Sequence variants of a nanobody on the strand face of a glycolipid-binding protein

The target is a glycolipid-binding protein from Limimaricola, and the site studied here poses a mixed chemical problem. Strands present arginines (R21, R23, R38, R53, R77) beside acids (D49, D64), while greasy or aromatic residues (V34, W31, F68) sit among them, F68 on a loop. A binder must cover the greasy parts without burying unpaired charge. Structures and binding outcomes alike are computed from predicted models; nothing here is measured.

Target: MTGTTVASVIWHRLDRDGTDRCRMARVEGGWLLVGHARWDEAGEVVALDYALRCDVGWRCTGADVTGFRGERPVAYRIARRDGGFALDGQEAVPGEDLDLGFTPAWMAVPLNRLDLPEARPLEVATARLRAADGGRLVALEHGFCRVRGGLDHAIPGLGRDARLGLHESGFVTEDPGLWHGAVHPGD

Starting nanobody: QVQLVESGGGLVQAGGSLRLSCTASGYISGINNNAWYRQAPGKERELVAAIQSFGSTLYADSVKGRFTISRDNTKNTVSLQMDSLKPEDTAVYYCNAFVMGRGSSRGEQFWGQGTQVTVSS

Computed backbone of the complex, before any changes:
């Protein structure tokens, strides 16, 4: 990884055995989130490296995800295209942001890009990676609303509502029942 | 295209050691995950060990603590050190690379031809 690390985080999953560690780096031409997630799913280990690339304005330009799902090697190359994102050169799925699905790291992207005034709900259209079953992108809307003591987060399509804890870097520190994260400053 | 060549297989007595090597020819740019798989007669191919692009490793439960995967990026070589070998480790061992090249729209998988490992009791 080239560039300057400004923050790093180690997440522990609360819903199953798993960890995720991620570094946020300023690089030439923008920002880079580089991480490694490992968890148990359906009796097998899933281990994925990810790189999420953004321009200087925190607009995601793409991601690479590689690793193993159990014994199977997997790779997903995702690029911004025509108002959305394309997975492995396939037809684009609409979205302003890329939701990697298996890691909370992606949320730092819109949270660093958007101005979130207190008590004003904001909707974020995403293309969400469904990594199981060979991988595909699906459109999924997220809602965010800054409040005293945290950030309300809603995913209507999944029936999820939660109050997130955040670090000033934009990394999630608390997603009740799912993630607990500890953020450290860069070098 | 990437070509993978295995070496180091052979016959060894139970309790012995072997070191397999896999050397890649051609240019590998971008993300490269490497693995060893094995297939015993009458059984399905199974993952033995893997090393991901960022250095994290994975092992089948049956080989944990006995086998060690390593990678030397300066020589484009992936190795599998196999210690405390058992007759159950007898199989053809295959080197695998899964590469995400900088100019490619998707990952690409490459396989070696396989090398026989036979562990006698």
């Amino acid at each position: 990884m080239t560039g300057t690390t400004v923050a790093s985080v180690i997440w522990h999953r609360l819903d199953r055995d798993g960890t995720d560690r991620c570094r946020m780096a300023r690089v030439e031409g923008g920002w880079l989130l580089v991480g490694h997630a490992r968890w148990d799913e359906a009796g097998e280990v899933v281990a994925l490296d990810y790189a999420l690339r953004c321009d200087v304005g925190w607009r995601c330009t793409g991601a690479d995800v590689t690793g193993f799902r159990g014994e199977r090697p997997v790779a997903y190359r995702i690029a911004r295209r025509d108002g959305g994102f394309a997975l492995d050169g396939q037809e684009a799925v609409p979205g302003e942001d890329l939701d990697l699905g298996f890691t909370p790291a992606w949320m730092a992207v819109p949270l660093n890009r958007l101005d979130l005034p207190e008590a004003r709900p904001l909707e974020v259209a995403t293309a969400r990676l469904r990594a199981a079953d060979g991988g595909r992108l699906v459109a999924l809307e997220h809602g965010f609303c800054r409040v005293r003591g945290g950030l309300d987060h809603a995913i209507p399509g999944l029936g999820r509502d939660a109050r997130l804890g955040l670090h000033e870097s934009g990394f999630v520190t608390e997603d009740p029942g799912l993630w607990h994260g500890a953020v450290h400053p860069g070098d | 295209q990437v070509q993978l060549v295995e070496s180091g297989g052979g016959l060894v007595q139970a309790g012995g050691s072997l070191r397999l090597s896999c050397t890649a020819s051609g240019y590998i740019s971008g993300i490269n995950n490497n693995a060893w798989y094995r297939q015993a007669p009458g059984k399905e191919r199974e993952l033995v060990a893997a090393i991901q692009s960022f250095g994290s490793t994975l092992y089948a439960d049956s080989v944990k603590g006995r086998f060690t995967i390593s990678r030397d990026n300066t020589k484009n070589t992936v190795s599998l050190q196999m210690d405390s070998l058992k007759p159950e480790d007898t199989a053809v061992y295959y080197c695998n690379a899964f590469v995400m090249g900088r100019g490619s729209s998707r990952g690409e998988q490459f396989w070696g031809q396989g090398t026989q490992v036979t562990v006698s009791s």

Residues are numbered sequentially along each chain. In the starting model, binder residues N33, A35, A50, Q52 and L58 gather around target F68, F54 packs on V34 and D49, and F98 lies on P73, V74 and A75. I31 and M100 cover D64 and T66, and R106 reaches D88. This is the first working design.

The first variant carries Q52N/F54W/L58A, all in CDR2. The model suggests that Q52N/F54W/L58A leaves affinity for the target much lower than before, so the working design stays. Q52 had packed on A47, D49 and F68, its side chain hydrogen bonding to the backbone of A47; F54 had packed on V34 and D49, and L58 on A47 and F68. The variant has no reliably placed pose, so its new contacts cannot be read. One possible cost is that asparagine is shorter than glutamine and may not reach as far.

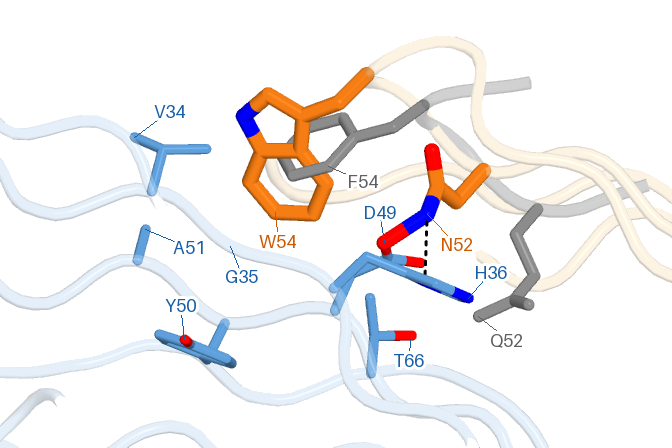
Close-up of F54W and Q52N, with old side chains in gray, new ones in orange and target residues, including V34, H36 and D49, in blue. The close-ups each come from a single predicted structure, whose polar contacts are dashed; the description keeps to bonds found in a majority of the models.

The second variant is I31R/F54L. Per the model, binding after I31R/F54L, relative to the running best, moves sharply downward, and the working design is kept. In CDR1, I31 packed on D64 and T66; R31 makes no steady contact, despite the acid nearby. L54 keeps the backbone hydrogen bond to D49 and packs on that residue but loses V34. Q109 gains packing on P73. Leucine's smaller, non-aromatic side chain probably covers less of the site, though the two changes cannot be separated.

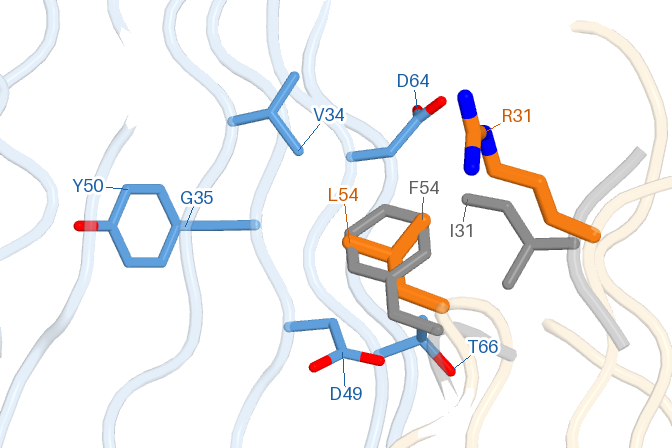
Close-up of F54L and I31R, with target residues V34, D49, D64 and T66 drawn.

The third variant combines N33K in CDR1 with F98M/G107R in CDR3. Once the N33K/F98M/G107R variant is adopted, the binder is predicted to bind the target far more loosely; the working design is unchanged. N33 had packed on F68 and F98 on P73, V74 and A75, while G107 only grazed A75. No trustworthy pose emerges for the variant. G107R puts a long, charged side chain where there was none, which may crowd the site, but the contacts do not settle the cause.

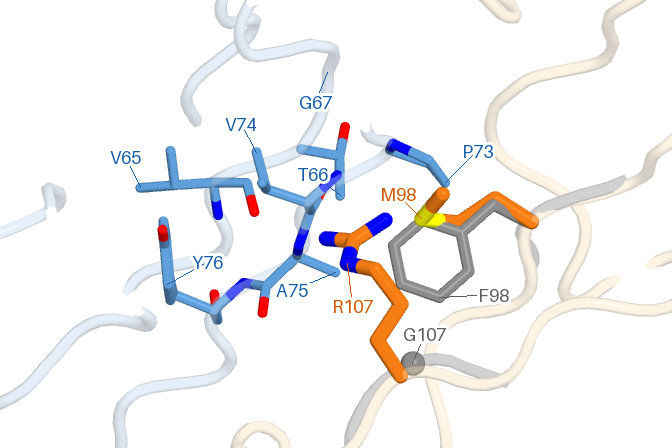
Close-up of G107R and F98M laid onto the earlier design's pose, with target residues P73, V74 and A75 among those drawn.

The fourth variant is Q52D/G101Q. For Q52D/G101Q, the model expects binding to fall steeply, and the working design remains. Q52 had packed on A47, D49 and F68 and bonded through its side chain to the backbone of A47; G101, in CDR3, had given a backbone hydrogen bond to R77. The new placement is uncertain. Aspartate at 52 would bring a negative charge near the target's own D49, a likely source of repulsion.

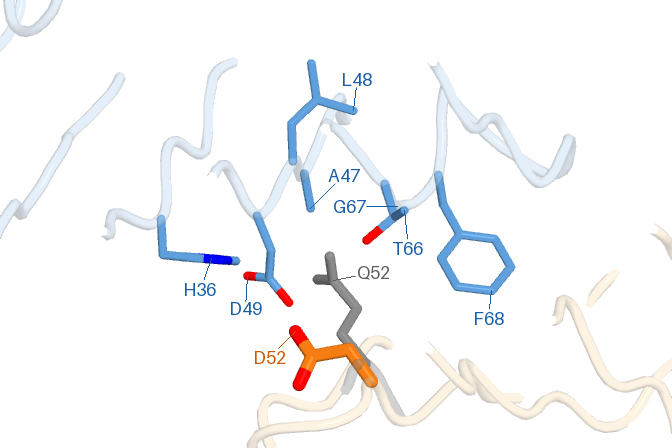
Close-up of Q52D laid onto the earlier design's pose, with target residues A47, D49 and F68 among those drawn.

The fifth variant, F98Y/G101D/S104D, lies wholly in CDR3. The model suggests that F98Y/G101D/S104D leaves affinity for the target much lower than before, and the working design stands. F98 had packed on P73, V74 and A75, and the backbones of G101 and S104 had both bonded to R77. Two new acids near an arginine might look attractive, yet no dependable pose forms. Tyrosine's added hydroxyl may suit the largely greasy patch under F98 less well, but no single change can be blamed.

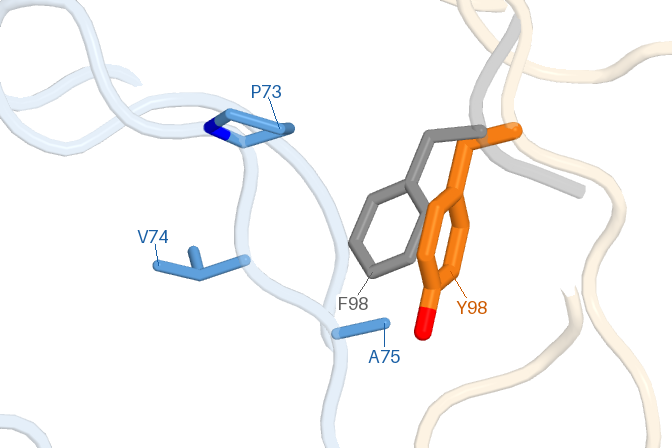
Close-up of F98Y laid onto the earlier design's pose, with target residues P73, V74 and A75 drawn.

The sixth variant is N33F/A50Y/G101Y. Per the model, binding after N33F/A50Y/G101Y, relative to the running best, moves far downward, so the working design is retained. N33 and A50 had both packed on F68, and the backbone of G101 had bonded to R77. Three aromatic side chains now replace small or modest ones, and the model cannot place the binder securely. Tyrosine is much bulkier than alanine, so crowding against F68 is a plausible cause.

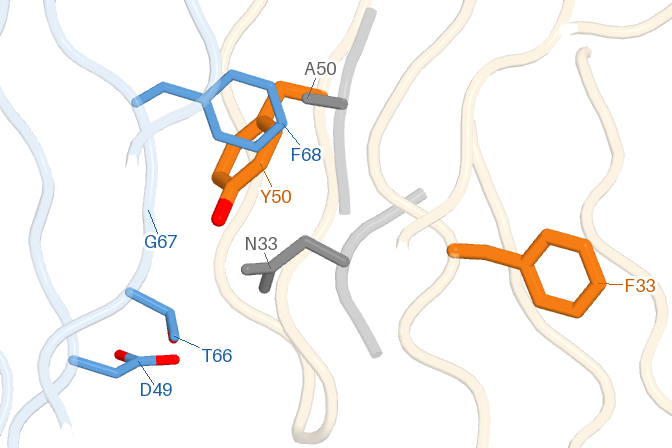
Close-up of A50Y and N33F laid onto the earlier design's pose, with target residues D49, T66, G67 and F68 drawn.

The seventh variant is I31R/L58Y/S105M. Once the I31R/L58Y/S105M variant is adopted, the binder is expected to bind the target much more loosely, and the working design does not change. I31 had packed on D64 and T66, L58 on A47 and F68, and S105 had made only light contact with R77, D88 and G89. The pose is again unreliable. I31R trades a greasy side chain for a charged one, which may cost packing on T66; the other two changes could contribute as well.

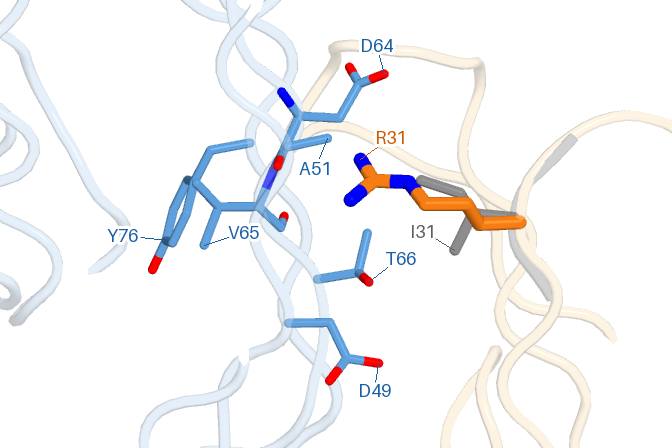
Close-up of I31R laid onto the earlier design's pose, with target residues D64 and T66 among those drawn.

The eighth variant is N32Y/G107A. For N32Y/G107A, the model expects binding to rise, a plain gain, and this variant becomes the working design. Neither N32 nor Y32 holds a steady contact. A107, by contrast, packs on D64 and gives a backbone hydrogen bond to R77, where G107 had only grazed A75. The whole pose shifts: N33 leaves F68 and hydrogen bonds to D49, L47 packs on F68, Q52 adds H36, and I31 loses D64 and T66. The gain may come from this rearrangement as much as from either side chain.

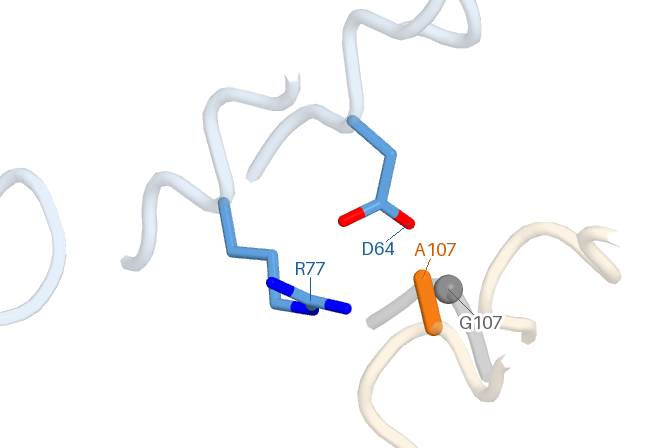
Close-up of G107A with the old binder laid onto the new pose, showing target residues D64 and R77.

The ninth variant is Y32N/Q52F/A107G. The model suggests that Y32N/Q52F/A107G leaves affinity for the target higher than before, again by a plain margin, and it is carried forward. F52 still packs on H36, A47, D49 and F68, giving up the side-chain bond to the backbone of A47. G107 now bonds through its backbone to D64, N32 just grazes D49, Y37 gains F68, and F98 loses A75. Because positions 32 and 107 are back to their original residues, this design differs from the starting one only by Q52F. The predicted net gain over the start therefore belongs to that change, perhaps because an aromatic ring suits F68.

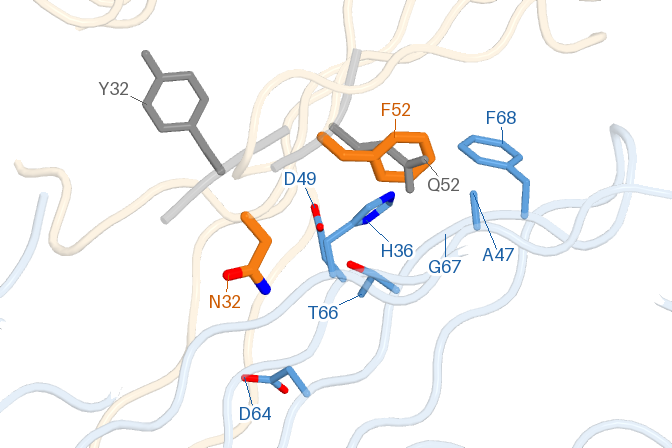
Close-up of Q52F and Y32N, with target residues H36, A47, D49 and F68 among those drawn.

The tenth variant is A35L/S105R. Per the model, binding after A35L/S105R, relative to the running best, moves strongly downward; the working design is kept. A35 had lightly touched F68, and S105 had lightly touched R53. No secure pose is found. Arginine at 105 would place a positive charge near the target's R53, a probable repulsion, although the bulkier L35 may matter too.

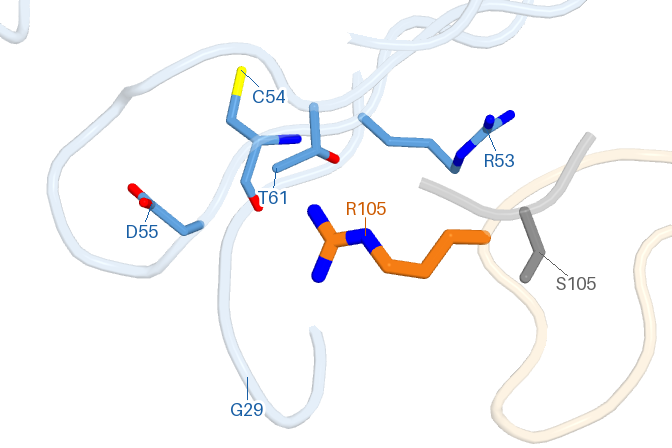
Close-up of S105R laid onto the earlier design's pose, with target residues G29, R53 and T61 among those drawn.

The eleventh variant is N33S/F54Y/S56R. Once the N33S/F54Y/S56R variant is adopted, the binder is predicted to bind the target far more loosely, leaving the working design as it was. N33 had hydrogen bonded to D49, F54 had packed on R21, V34, G35 and H36, and S56 had hydrogen bonded to H36 and R38. The variant's contacts cannot be read with confidence. S56R likely sets one positive charge against another at R38, but the three changes are not separable.

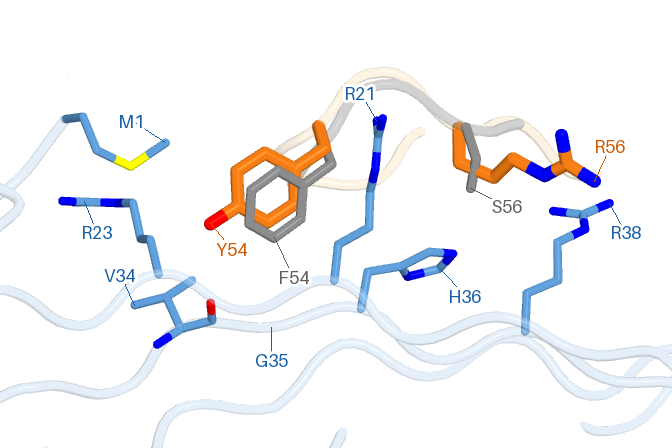
Close-up of S56R and F54Y laid onto the earlier design's pose, with target residues R21, V34, H36 and R38 among those drawn.

The twelfth variant is S53Y/R102S/G103A. For S53Y/R102S/G103A, the model expects binding to rise plainly, and the variant becomes the working design. S53 had bonded to D49 through both backbone and side chain; Y53 keeps the backbone bond, adds a hydrogen bond to R23 and packs on V34. A103 packs on G29 and G30 and bonds through its backbone to T61, where G103 had only grazed R53. S102 lightly touches L32 and R53. S56 loses its bond to R38. Tyrosine can both pack and hydrogen bond, which may suit this mixed surface, but credit is shared among the three changes.

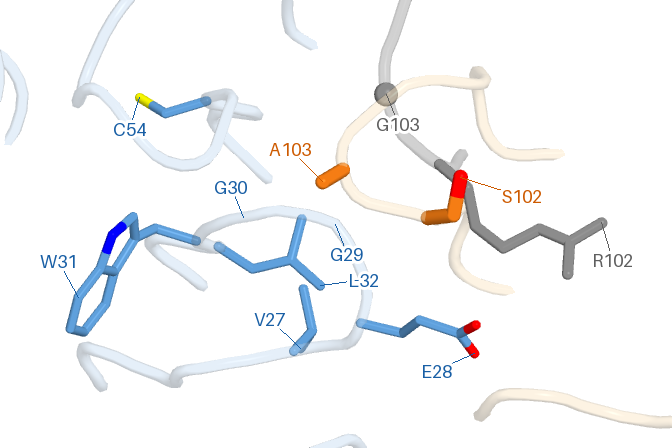
Close-up of G103A and R102S with the old binder laid onto the new pose, showing target residues G29, G30 and L32 among others.

The thirteenth variant is S29V/A50L/S105K. The model suggests that S29V/A50L/S105K leaves affinity for the target much lower than before, so the working design stays. S29 had given a backbone hydrogen bond to T2, A50 had packed on F68, and S105 had grazed R53. The new pose is not dependable. Leucine may be too bulky beside F68, though lysine near R53 is also a candidate.

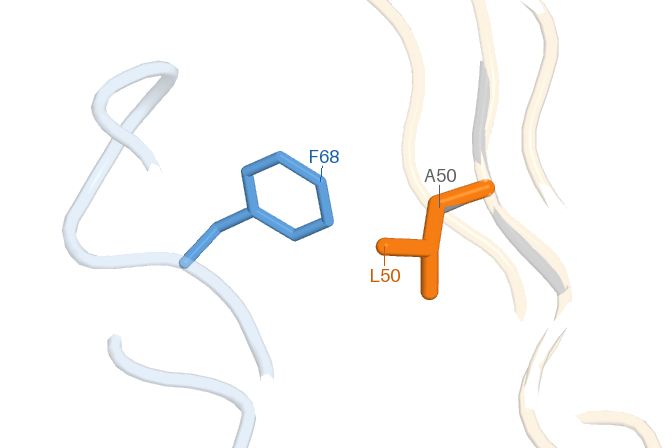
Close-up of A50L laid onto the earlier design's pose, with target residue F68 drawn.

The fourteenth variant is F54W/L58P. Per the model, binding after F54W/L58P, relative to the running best, moves steeply downward, and the working design is retained. F54 had packed on R21, C22, R23, G35 and H36, and L58 on F68. No firm placement results. Tryptophan's larger ring system may not fit where phenylalanine did, but proline at 58 could equally be responsible.

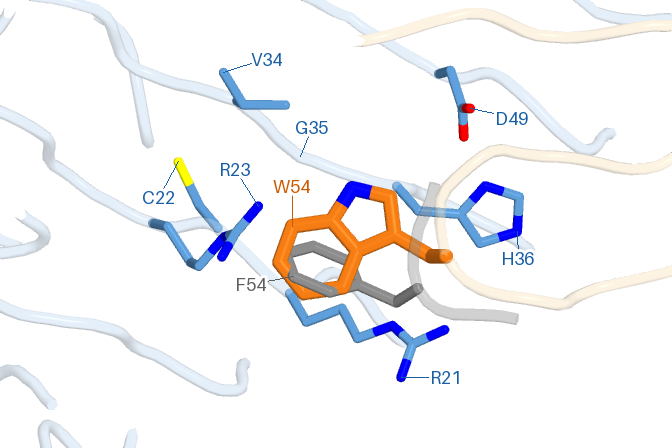
Close-up of F54W, with target residues R21, C22, R23, G35 and H36 among those drawn.

The fifteenth variant is F54A/S105Q. Once the F54A/S105Q variant is adopted, the binder is expected to bind the target much more loosely, and the working design is unchanged. A54 loses every steady contact that F54 had made, while Q105 grazes R53 just as S105 did. F52 gains G67, F98 gains R77 and G101 gains a backbone bond to D64, but N33 loses its bond to T66 and A103 its packing on G30. The lost aromatic bulk at 54 is the likelier cause, though not an isolated one.

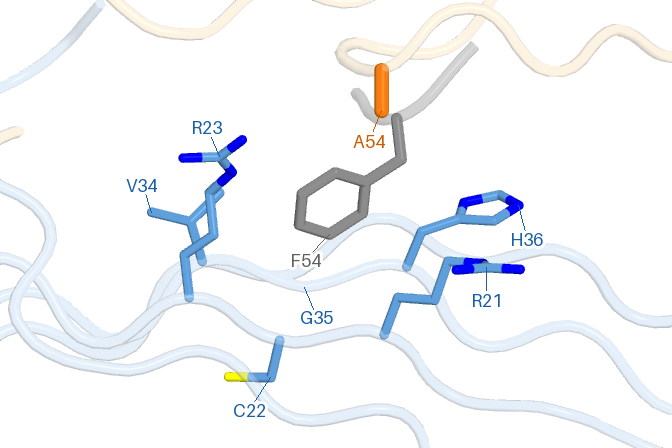
Close-up of F54A, with target residues R21, C22, R23, V34, G35 and H36 drawn.

The best design overall is the twelfth variant, which carries Q52F/S53Y/R102S/G103A relative to the start and is predicted to bind far better than it.

Final nanobody: QVQLVESGGGLVQAGGSLRLSCTASGYISGINNNAWYRQAPGKERELVAAIFYFGSTLYADSVKGRFTISRDNTKNTVSLQMDSLKPEDTAVYYCNAFVMGSASSRGEQFWGQGTQVTVSS

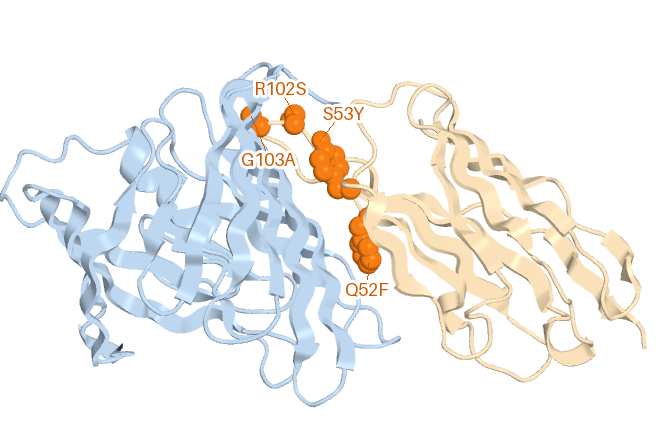
The whole final complex, with the target in pale blue, the binder in pale orange and the side chains that differ from the start as orange spheres.

Taken together, the predictions favor a binder that covers this face mainly with CDR2. Position 52 favors an aromatic side chain over H36, A47, D49 and F68: phenylalanine gains, while asparagine and aspartate appear only in losing combinations. Position 54 favors phenylalanine on R21, C22, R23, G35 and H36; tryptophan, leucine, tyrosine and alanine all accompany large predicted losses, each alongside other changes. Tyrosine at 53, reaching R23 and V34, belongs to a winning combination, as does alanine at 103 beside G29 and G30.

Around F68, the predictions favor keeping alanine at 50 and leucine at 58, since every replacement tried there falls within a losing variant. N33, which hydrogen bonds to D49 and T66 in the final model, likewise has no successful substitute. In CDR3, F98 packs on D64 and T66, M100 on T2, L32 and V34, and R106 pairs with D88 while lying close to R53 and R77.

The changes to avoid, with the doubt that combined edits leave, are bulk at 50, an acid at 52 near D49, and added positive charge at 56 or 105 near the target's arginines. Position 105 also loses with neutral methionine and glutamine, so charge alone may not explain it. Replacing G101 fares poorly throughout, as does arginine at 31.